Q: The target is a BON domain-containing protein from an unclassified Streptomyces.

Target sequence: MEEPVEYRIERLRRRLAGADIAELGVRVELRGNTVFLSGTVGSPECLATVREIAEAELAGVPLLTDLVVGHTDPPEHSEVLR

Starting binder: SNGVVFSEEELEEFIDQLSQQYEQIKQAKAQGVSKKELKEIVEDMFKDANDPYRKLLKESVLELIEKIYEQQ

Predicted structure:
């Protein structure tokens, strides 16, 4: 019996929150049958862990991610593309 | 100041993210997601992309979609 994708998403959210990974605002969204995972994580190691957890929970579900590592070196925001 | 400035570390991170997305797009195509549907998802992912760095990433992802869907 396959779990509904919404339940798998909720379990993913809980694992990310419980593992202290989502403190920088990782979001999980469902659009159609594709899951979006987006936000900022605290380290490259954390990024790898988030990717592993998401792939495990969402095996067989189309997944697209937009995850970045948060740095202490803030970017030059509105002028970056000049 | 200059335009978009990438250190080697920032460039490596940018490329890593695109590499991950490249694999994800290939898998989505294999699972039957259409090019149109993926482009719509990417537009939604970047709907709040107001800074120039995010806009460059969006264009790069859209190019990856075109490249992958040209492959048979």
């Amino acid at each position: 019996m396959e779990e509904p994708v919404e339940y798998r998403i909720e379990r993913l959210r809980r694992r990310l929150a419980g593992a202290d990974i989502a403190e920088l605002g990782v979001r999980v969204e469902l659009r159609g049958n594709t899951v979006f995972l987006s936000g900022t994580v605290g380290s490259p190691e954390c990024l790898a862990t988030v990717r592993e957890i998401a792939e495990a929970e969402l095996a067989g579900v189309p997944l697209l991610t937009d995850l970045v590592v948060g740095h202490t070196d803030p970017p030059e925001h509105s002028e970056v593309l000049r | 100041s200059n335009g978009v400035v990438f250190s080697e570390e920032e460039l490596e991170e940018f490329i890593d993210q695109l590499s991950q997305q490249y694999e994800q797009i290939k898998q989505a195509k294999a699972q039957g997601v259409s090019k149109k549907e993926l482009k719509e998802i990417v537009e939604d992912m970047f709907k709040d992309a107001n800074d120039p760095y995010r806009k460059l990433l969006k264009e790069s992802v859209l190019e990856l979609i075109e490249k992958i869907y040209e492959q048979q």

A: Every structure and binding outcome discussed here is computed rather than measured.

Q: What does Gln21His do in the binder's first helix?

A: Gln21 rests against target Leu64 and hydrogen-bonds to the backbone of target Thr65. The mutant is predicted to bind much more weakly, and it has no reliable placement on the target. A rigid histidine ring probably cannot reach that strand's backbone as the flexible glutamine amide does. The starting design remains the template.

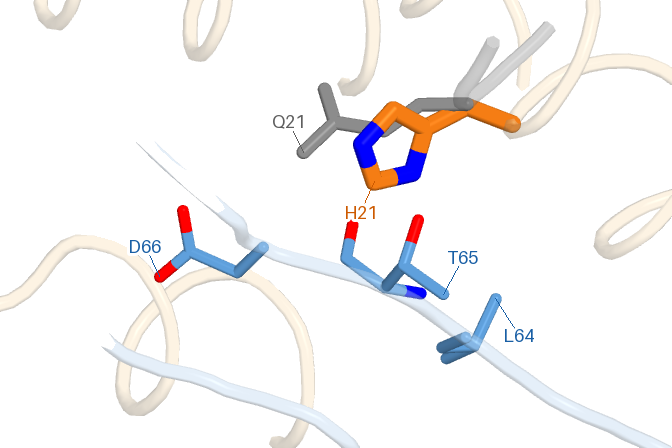
Gln21His beside target Leu64, Thr65 and Asp66, with the old side chain gray, the new one orange and target residues blue. Dashes in these pictures mark polar contacts in a single prediction; some don't hold up in repeat predictions, and the text doesn't count them.

Q: And Gln31Val, at the end of that helix?

A: Binder Gln31 lies against Pro62 in a target loop. The prediction is essentially unchanged, so the template stays. Valine touches the same proline, which suggests that this contact does not need a polar group.

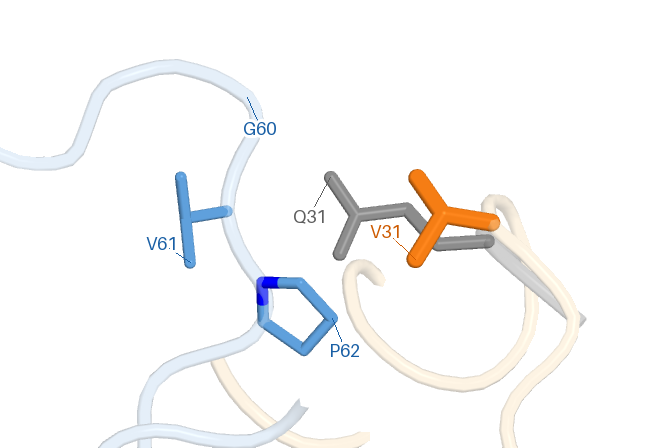
Gln31Val near target Gly60, Val61 and Pro62.

Q: How does Asp16Ser+Val33Leu fare?

A: Asp16, in the binder's first helix, forms a salt bridge with target Arg51, while Val33, in the following loop, touches target Pro62. The pair is a large predicted loss, with no dependable docking arrangement. Serine gives up the charge and leucine adds bulk, and either could be responsible.

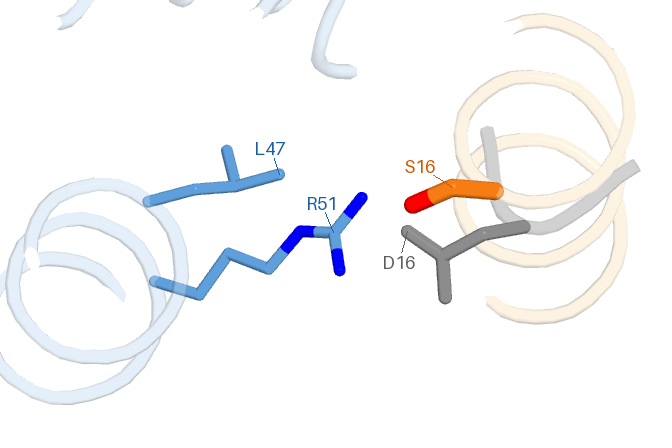
Asp16Ser near target Leu47 and Arg51, overlaid on the template's pose.

Q: What about Gln31Leu?

A: This again replaces the glutamine on target Pro62. The mutant comes out ahead in the prediction and becomes the template. Leucine covers target Gly60 and Val61 as well as Pro62. It is nonpolar like valine but longer, which likely lets it spread over more of this uncharged loop.

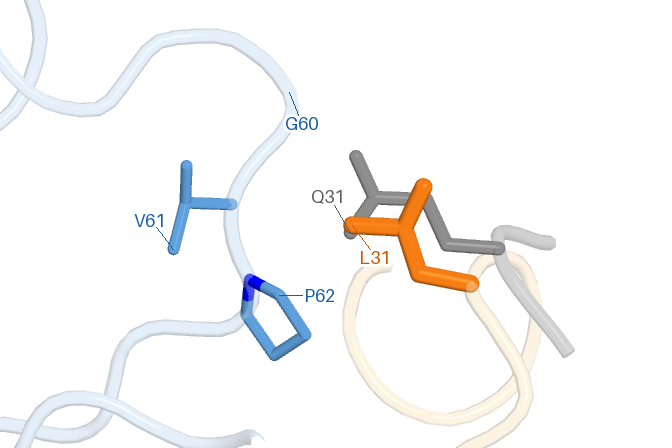
Gln31Leu beside target Gly60, Val61 and Pro62.

Q: What happens with Asp51Leu+Arg54Lys?

A: Binder Asp51 sits in a loop with no consistent target contact, and Arg54, in the third helix, pairs with target Asp66. The substitutions are predicted to destabilize the complex severely, leaving its geometry uncertain. Lysine keeps the charge but may not reproduce arginine's reach and forked hydrogen bonding. Losing Asp51 could also disturb the binder's own loop.

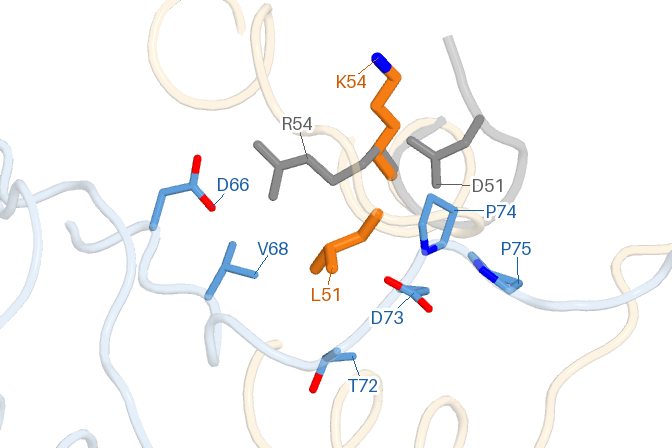
Asp51Leu+Arg54Lys overlaid on the template's pose, with target Asp66, Val68 and Thr72 through Pro75.

Q: And Val33Ile?

A: Binder Val33 is the loop residue touching target Pro62. The mutant falls far behind in the prediction and finds no convincing position. Isoleucine is just one carbon larger, so this spot may have little spare room, which would also fit the earlier mutant carrying leucine here.

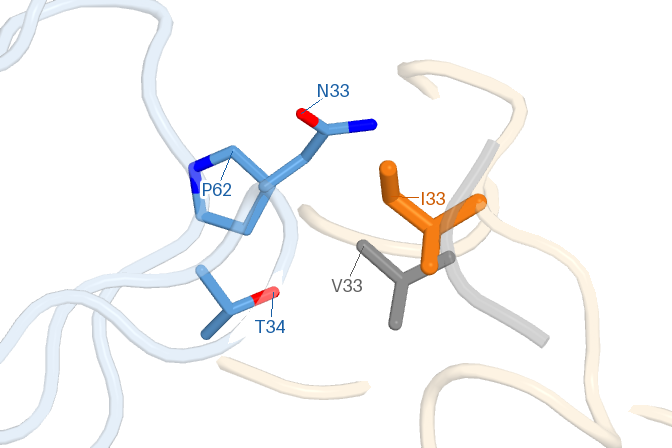
Val33Ile near target Asn33, Thr34 and Pro62.

Q: What comes of Glu13Ile+Asp16Trp, both in the first helix?

A: In the template, Glu13 only grazes target Thr72, and Asp16 pairs with target Arg51. The result is a large predicted loss. Ile13 reaches target Val69 and binder Asp44 meets target Arg31, but Trp16 finds no lasting partner. Binder Gln21 also leaves target Leu64, and binder Leu31 leaves target Gly60. The new contacts apparently cannot offset these losses and the missing salt bridge, though neither substitution is isolated.

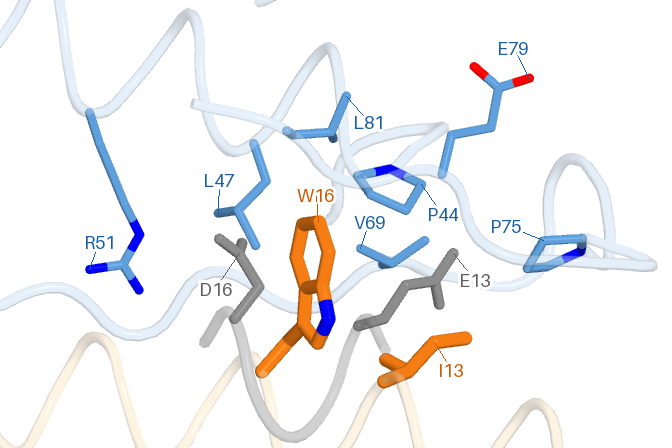
Glu13Ile+Asp16Trp with target residues including Leu47, Arg51 and Val69.

Q: How about Phe6Ala+Glu37Lys?

A: Phe6, near the binder's N-terminus, has no regular contact with the target. Glu37, in the second helix, brushes the target turn from Arg31 to Thr34. Binding is predicted to be far weaker, and the binder's position is unresolved. Lysine might be repelled by target Arg31, or removing phenylalanine might loosen the binder's own packing.

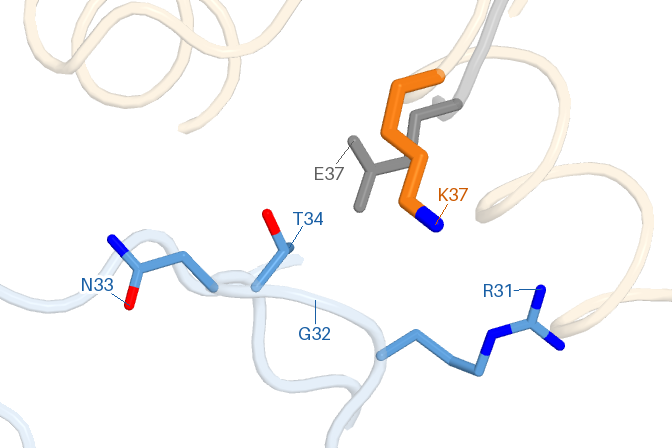
Glu37Lys beside target Arg31, Gly32, Asn33 and Thr34.

Q: What does Asp16Glu+Leu31Tyr give?

A: Binder Asp16 pairs with target Arg51, and binder Leu31 covers target Gly60 through Pro62. This mutant comes out far behind in the prediction, without a trustworthy pose. Glutamate may be too long for the salt bridge's geometry, tyrosine too bulky for the loop, or both.

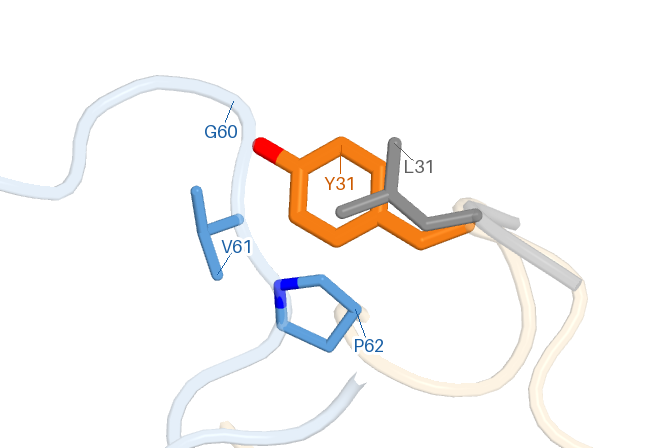
Leu31Tyr near target Gly60, Val61 and Pro62.

Q: And Glu8Pro+Gln20Ser?

A: Both lie in the binder's first helix, where Glu8 has no steady partner on the target and Gln20 leans on target Arg51. Predicted binding is about level, and the template is retained. Pro8 makes no lasting contact either, and Ser20 only skims target Arg51 and Thr65. Gln20's packing therefore seems dispensable, and proline is probably tolerated because it sits at the start of the helix.

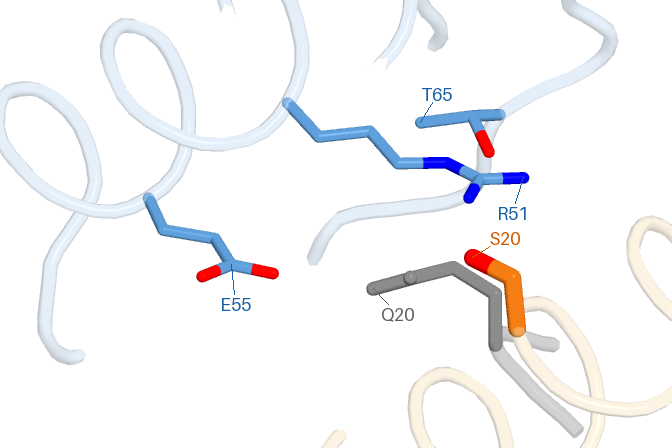
Gln20Ser near target Arg51, Glu55 and Thr65.

Q: What is the effect of Ile41Asn?

A: Ile41, in the binder's second helix, rests on target Arg31 and Thr34. The prediction shows no real change, so isoleucine stays. Asparagine lies against target Arg31 and Phe36 and hydrogen-bonds to the Arg31 backbone. That polar bond plausibly makes up for the lost hydrophobic surface.

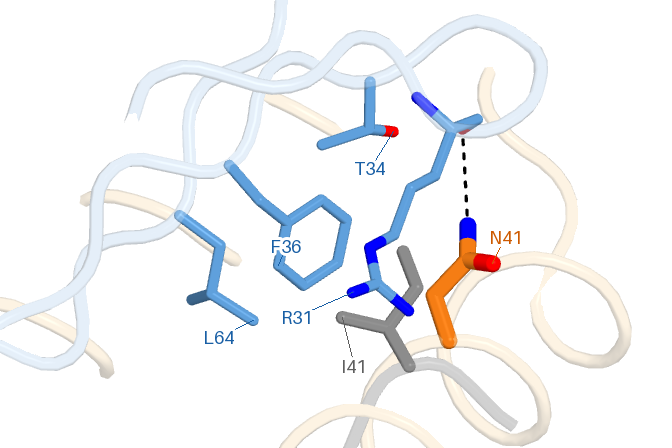
Ile41Asn with target Arg31, Thr34, Phe36 and Leu64.

Q: What about Lys26Arg+Lys47Asp?

A: Lys26 is in the binder's first helix and Lys47 in the loop after the second, and neither holds a contact with the target. The pair is a predicted gain and joins Leu31 in the template. The new side chains do not engage the target either. However, binder Phe46 now settles against target Phe36 and Asp66, while binder Met45 leaves Asp66. The benefit may be indirect, through a loop shape that presents Phe46 to the target's sheet, but it cannot be assigned to either substitution.

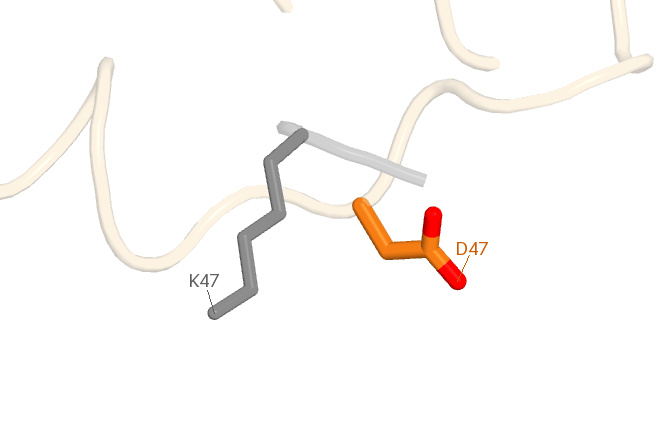
Lys47Asp, with no target residue near enough to be drawn.

Q: How does Asp16Gln+Phe46His turn out?

A: Binder Asp16 pairs with target Arg51, and binder Phe46 lies across target Phe36, Leu64 and Asp66. The mutant is predicted to bind more weakly. Gln16 has no stable partner, and His46 makes a backbone hydrogen bond to target Asp66 in place of that packing. Binder Ile41, Met45 and Arg54 pick up contacts with target Leu64, Asp66 and Val68, respectively, while binder Gln21 loses Leu64. Giving up the salt bridge, the hydrophobic ring or both likely outweighs those additions.

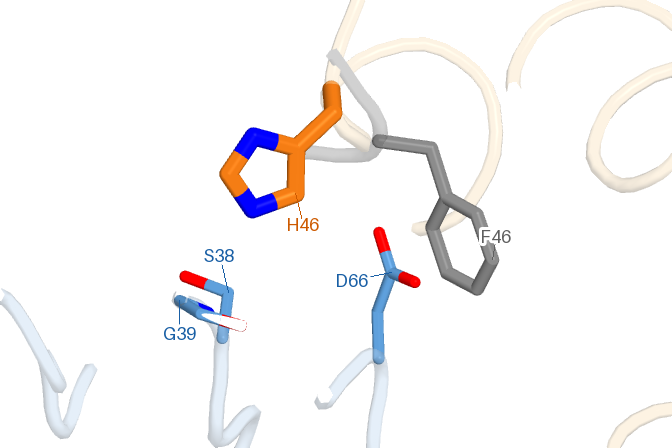
Phe46His near target Ser38, Gly39 and Asp66, with the template binder overlaid on the new pose.

Q: And Arg54Glu?

A: Binder Arg54 makes the salt bridge to target Asp66. Reversing its charge is predicted to destabilize the complex greatly, and no credible pose emerges. An acid facing another acid would presumably turn attraction into repulsion. Given the earlier mutant with lysine, arginine's shape may matter as well as its charge.

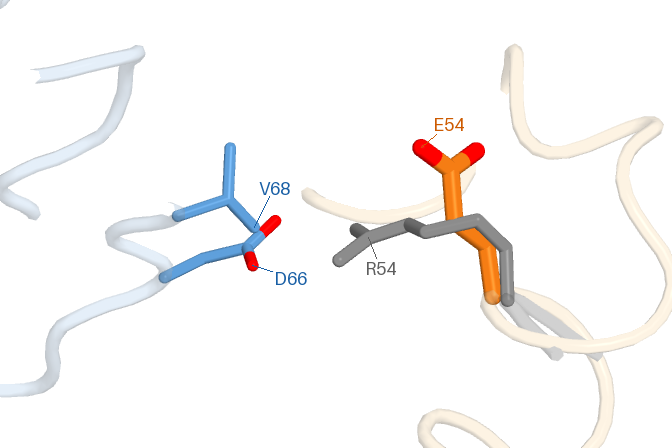
Arg54Glu near target Asp66 and Val68, overlaid on the template's pose.

Q: What does Gln17Arg+Asp48Arg do?

A: Gln17, in the binder's first helix, hydrogen-bonds to the backbone of target Leu67, while the loop residue Asp48 has no persistent target contact. The outcome is a large predicted loss. Both arginines form salt bridges, Arg17 with target Asp66 and Arg48 with target Glu29. But binder Asp16 and Gln20 lose target Arg51, and binder Gln21 loses target Leu64. The new pairs seem to come at the cost of the first helix's fit.

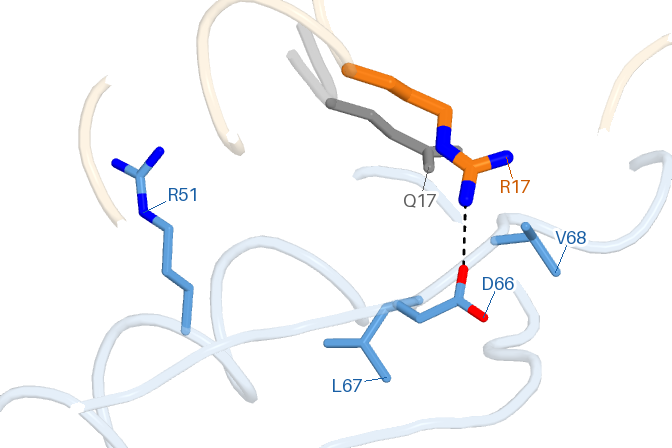
Gln17Arg with target Arg51, Asp66, Leu67 and Val68.

Q: What about Val33Ala+Glu37Asp?

A: Binder Val33 touches target Pro62, and binder Glu37 now hydrogen-bonds to the backbone of target Asn33. The mutant comes out behind in the prediction. Ala33 still meets Pro62, but Asp37 barely reaches the target turn. Binder Ala28 gains a contact with target Pro62, and the backbone of binder Gly32 bonds to target Asn33. Meanwhile, binder Asp16 and Gln20 part from target Arg51, and binder Gln21 from target Leu64. The shorter side chains may let this end move inward and tilt the first helix away.

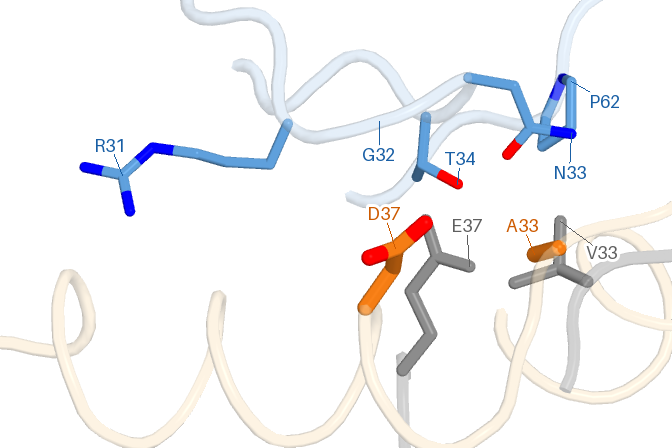
Val33Ala+Glu37Asp with target Arg31 through Thr34 and Pro62.

Q: And Asp16Glu by itself?

A: Here only the binder's partner for target Arg51 changes. It is a predicted loss. Glu16 holds no steady contact despite keeping the charge, and binder Gln21 slips off target Leu64 as binder Leu38 moves onto it. The salt bridge appears to depend on aspartate's length. The drop is smaller than with Asp16Glu+Leu31Tyr, hinting that tyrosine added a penalty, although the templates differ.

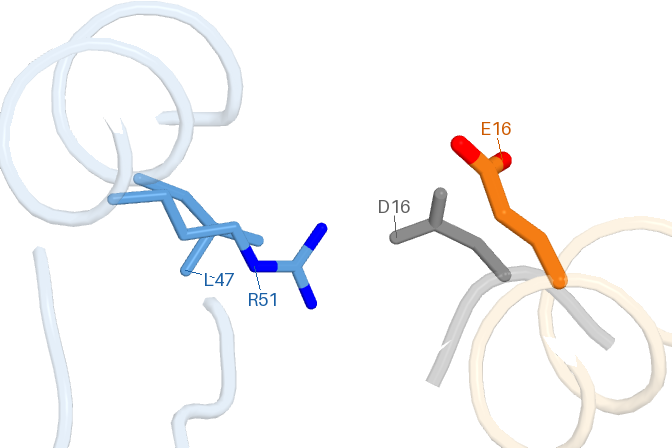
Asp16Glu near target Leu47 and Arg51.

Q: How does Ala28Ser+Asp48Arg do?

A: Ala28, in the binder's first helix, lightly touches target Pro62, and binder Asp48 has no fixed partner on the target. The mutant is predicted to bind more weakly. Ser28 only grazes target Pro62 and Leu63, and Arg48 ends up near target Arg27. Binder Gln20 gains a hydrogen bond to target Glu55. Repulsion between the arginines may contribute, as may a hydroxyl beside nonpolar residues. Both mutants with Arg48 fall behind, but neither tests it alone.

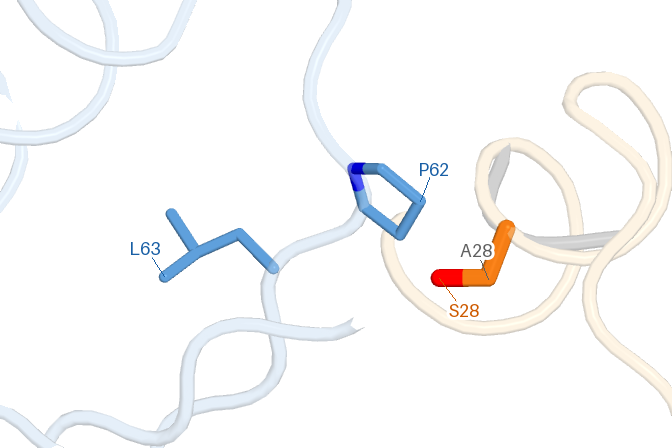
Ala28Ser beside target Pro62 and Leu63.

Q: Which design is best overall?

A: It is the template carrying Lys26Arg+Gln31Leu+Lys47Asp, which has a confidently modelled interface and is predicted to bind much more tightly than the starting design.

Final binder: SNGVVFSEEELEEFIDQLSQQYEQIRQAKALGVSKKELKEIVEDMFDDANDPYRKLLKESVLELIEKIYEQQ

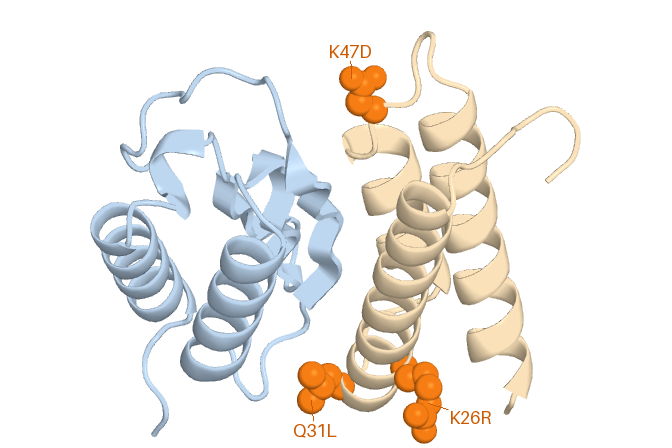
The final complex, with the target pale blue, the binder pale orange and the side chains that differ from the start as orange spheres.

Q: What does this target want from a binder?

A: The predictions favor a helix laid along the target strand from Leu63 to Leu67, with binder Gln17, Gln21 and Gln24 hydrogen-bonding to its backbone. Of these, only Gln21 is tested alone, and Gln24 is never varied. Salt bridges support that arrangement: aspartate at binder position 16 for target Arg51, and arginine at 54 for target Asp66.

At the target loop around Pro62, they favor leucine at binder position 31 and valine at 33. Binder Ile41, Met45 and Phe46 cover the sheet around target Phe36, while binder Glu37 and Asp44 engage target Asn33 and Arg31. Arg26 and Asp47 are favored as a pair, apparently indirectly. Binder positions 8, 20 and 41 allow some variation.

The predictions argue against histidine at binder position 21, extra bulk at 33, an acid at 54 and even a conservative replacement of Asp16. They also disfavor new contacts, salt bridges included, that come with the first helix losing its hold on target Arg51 and Leu64.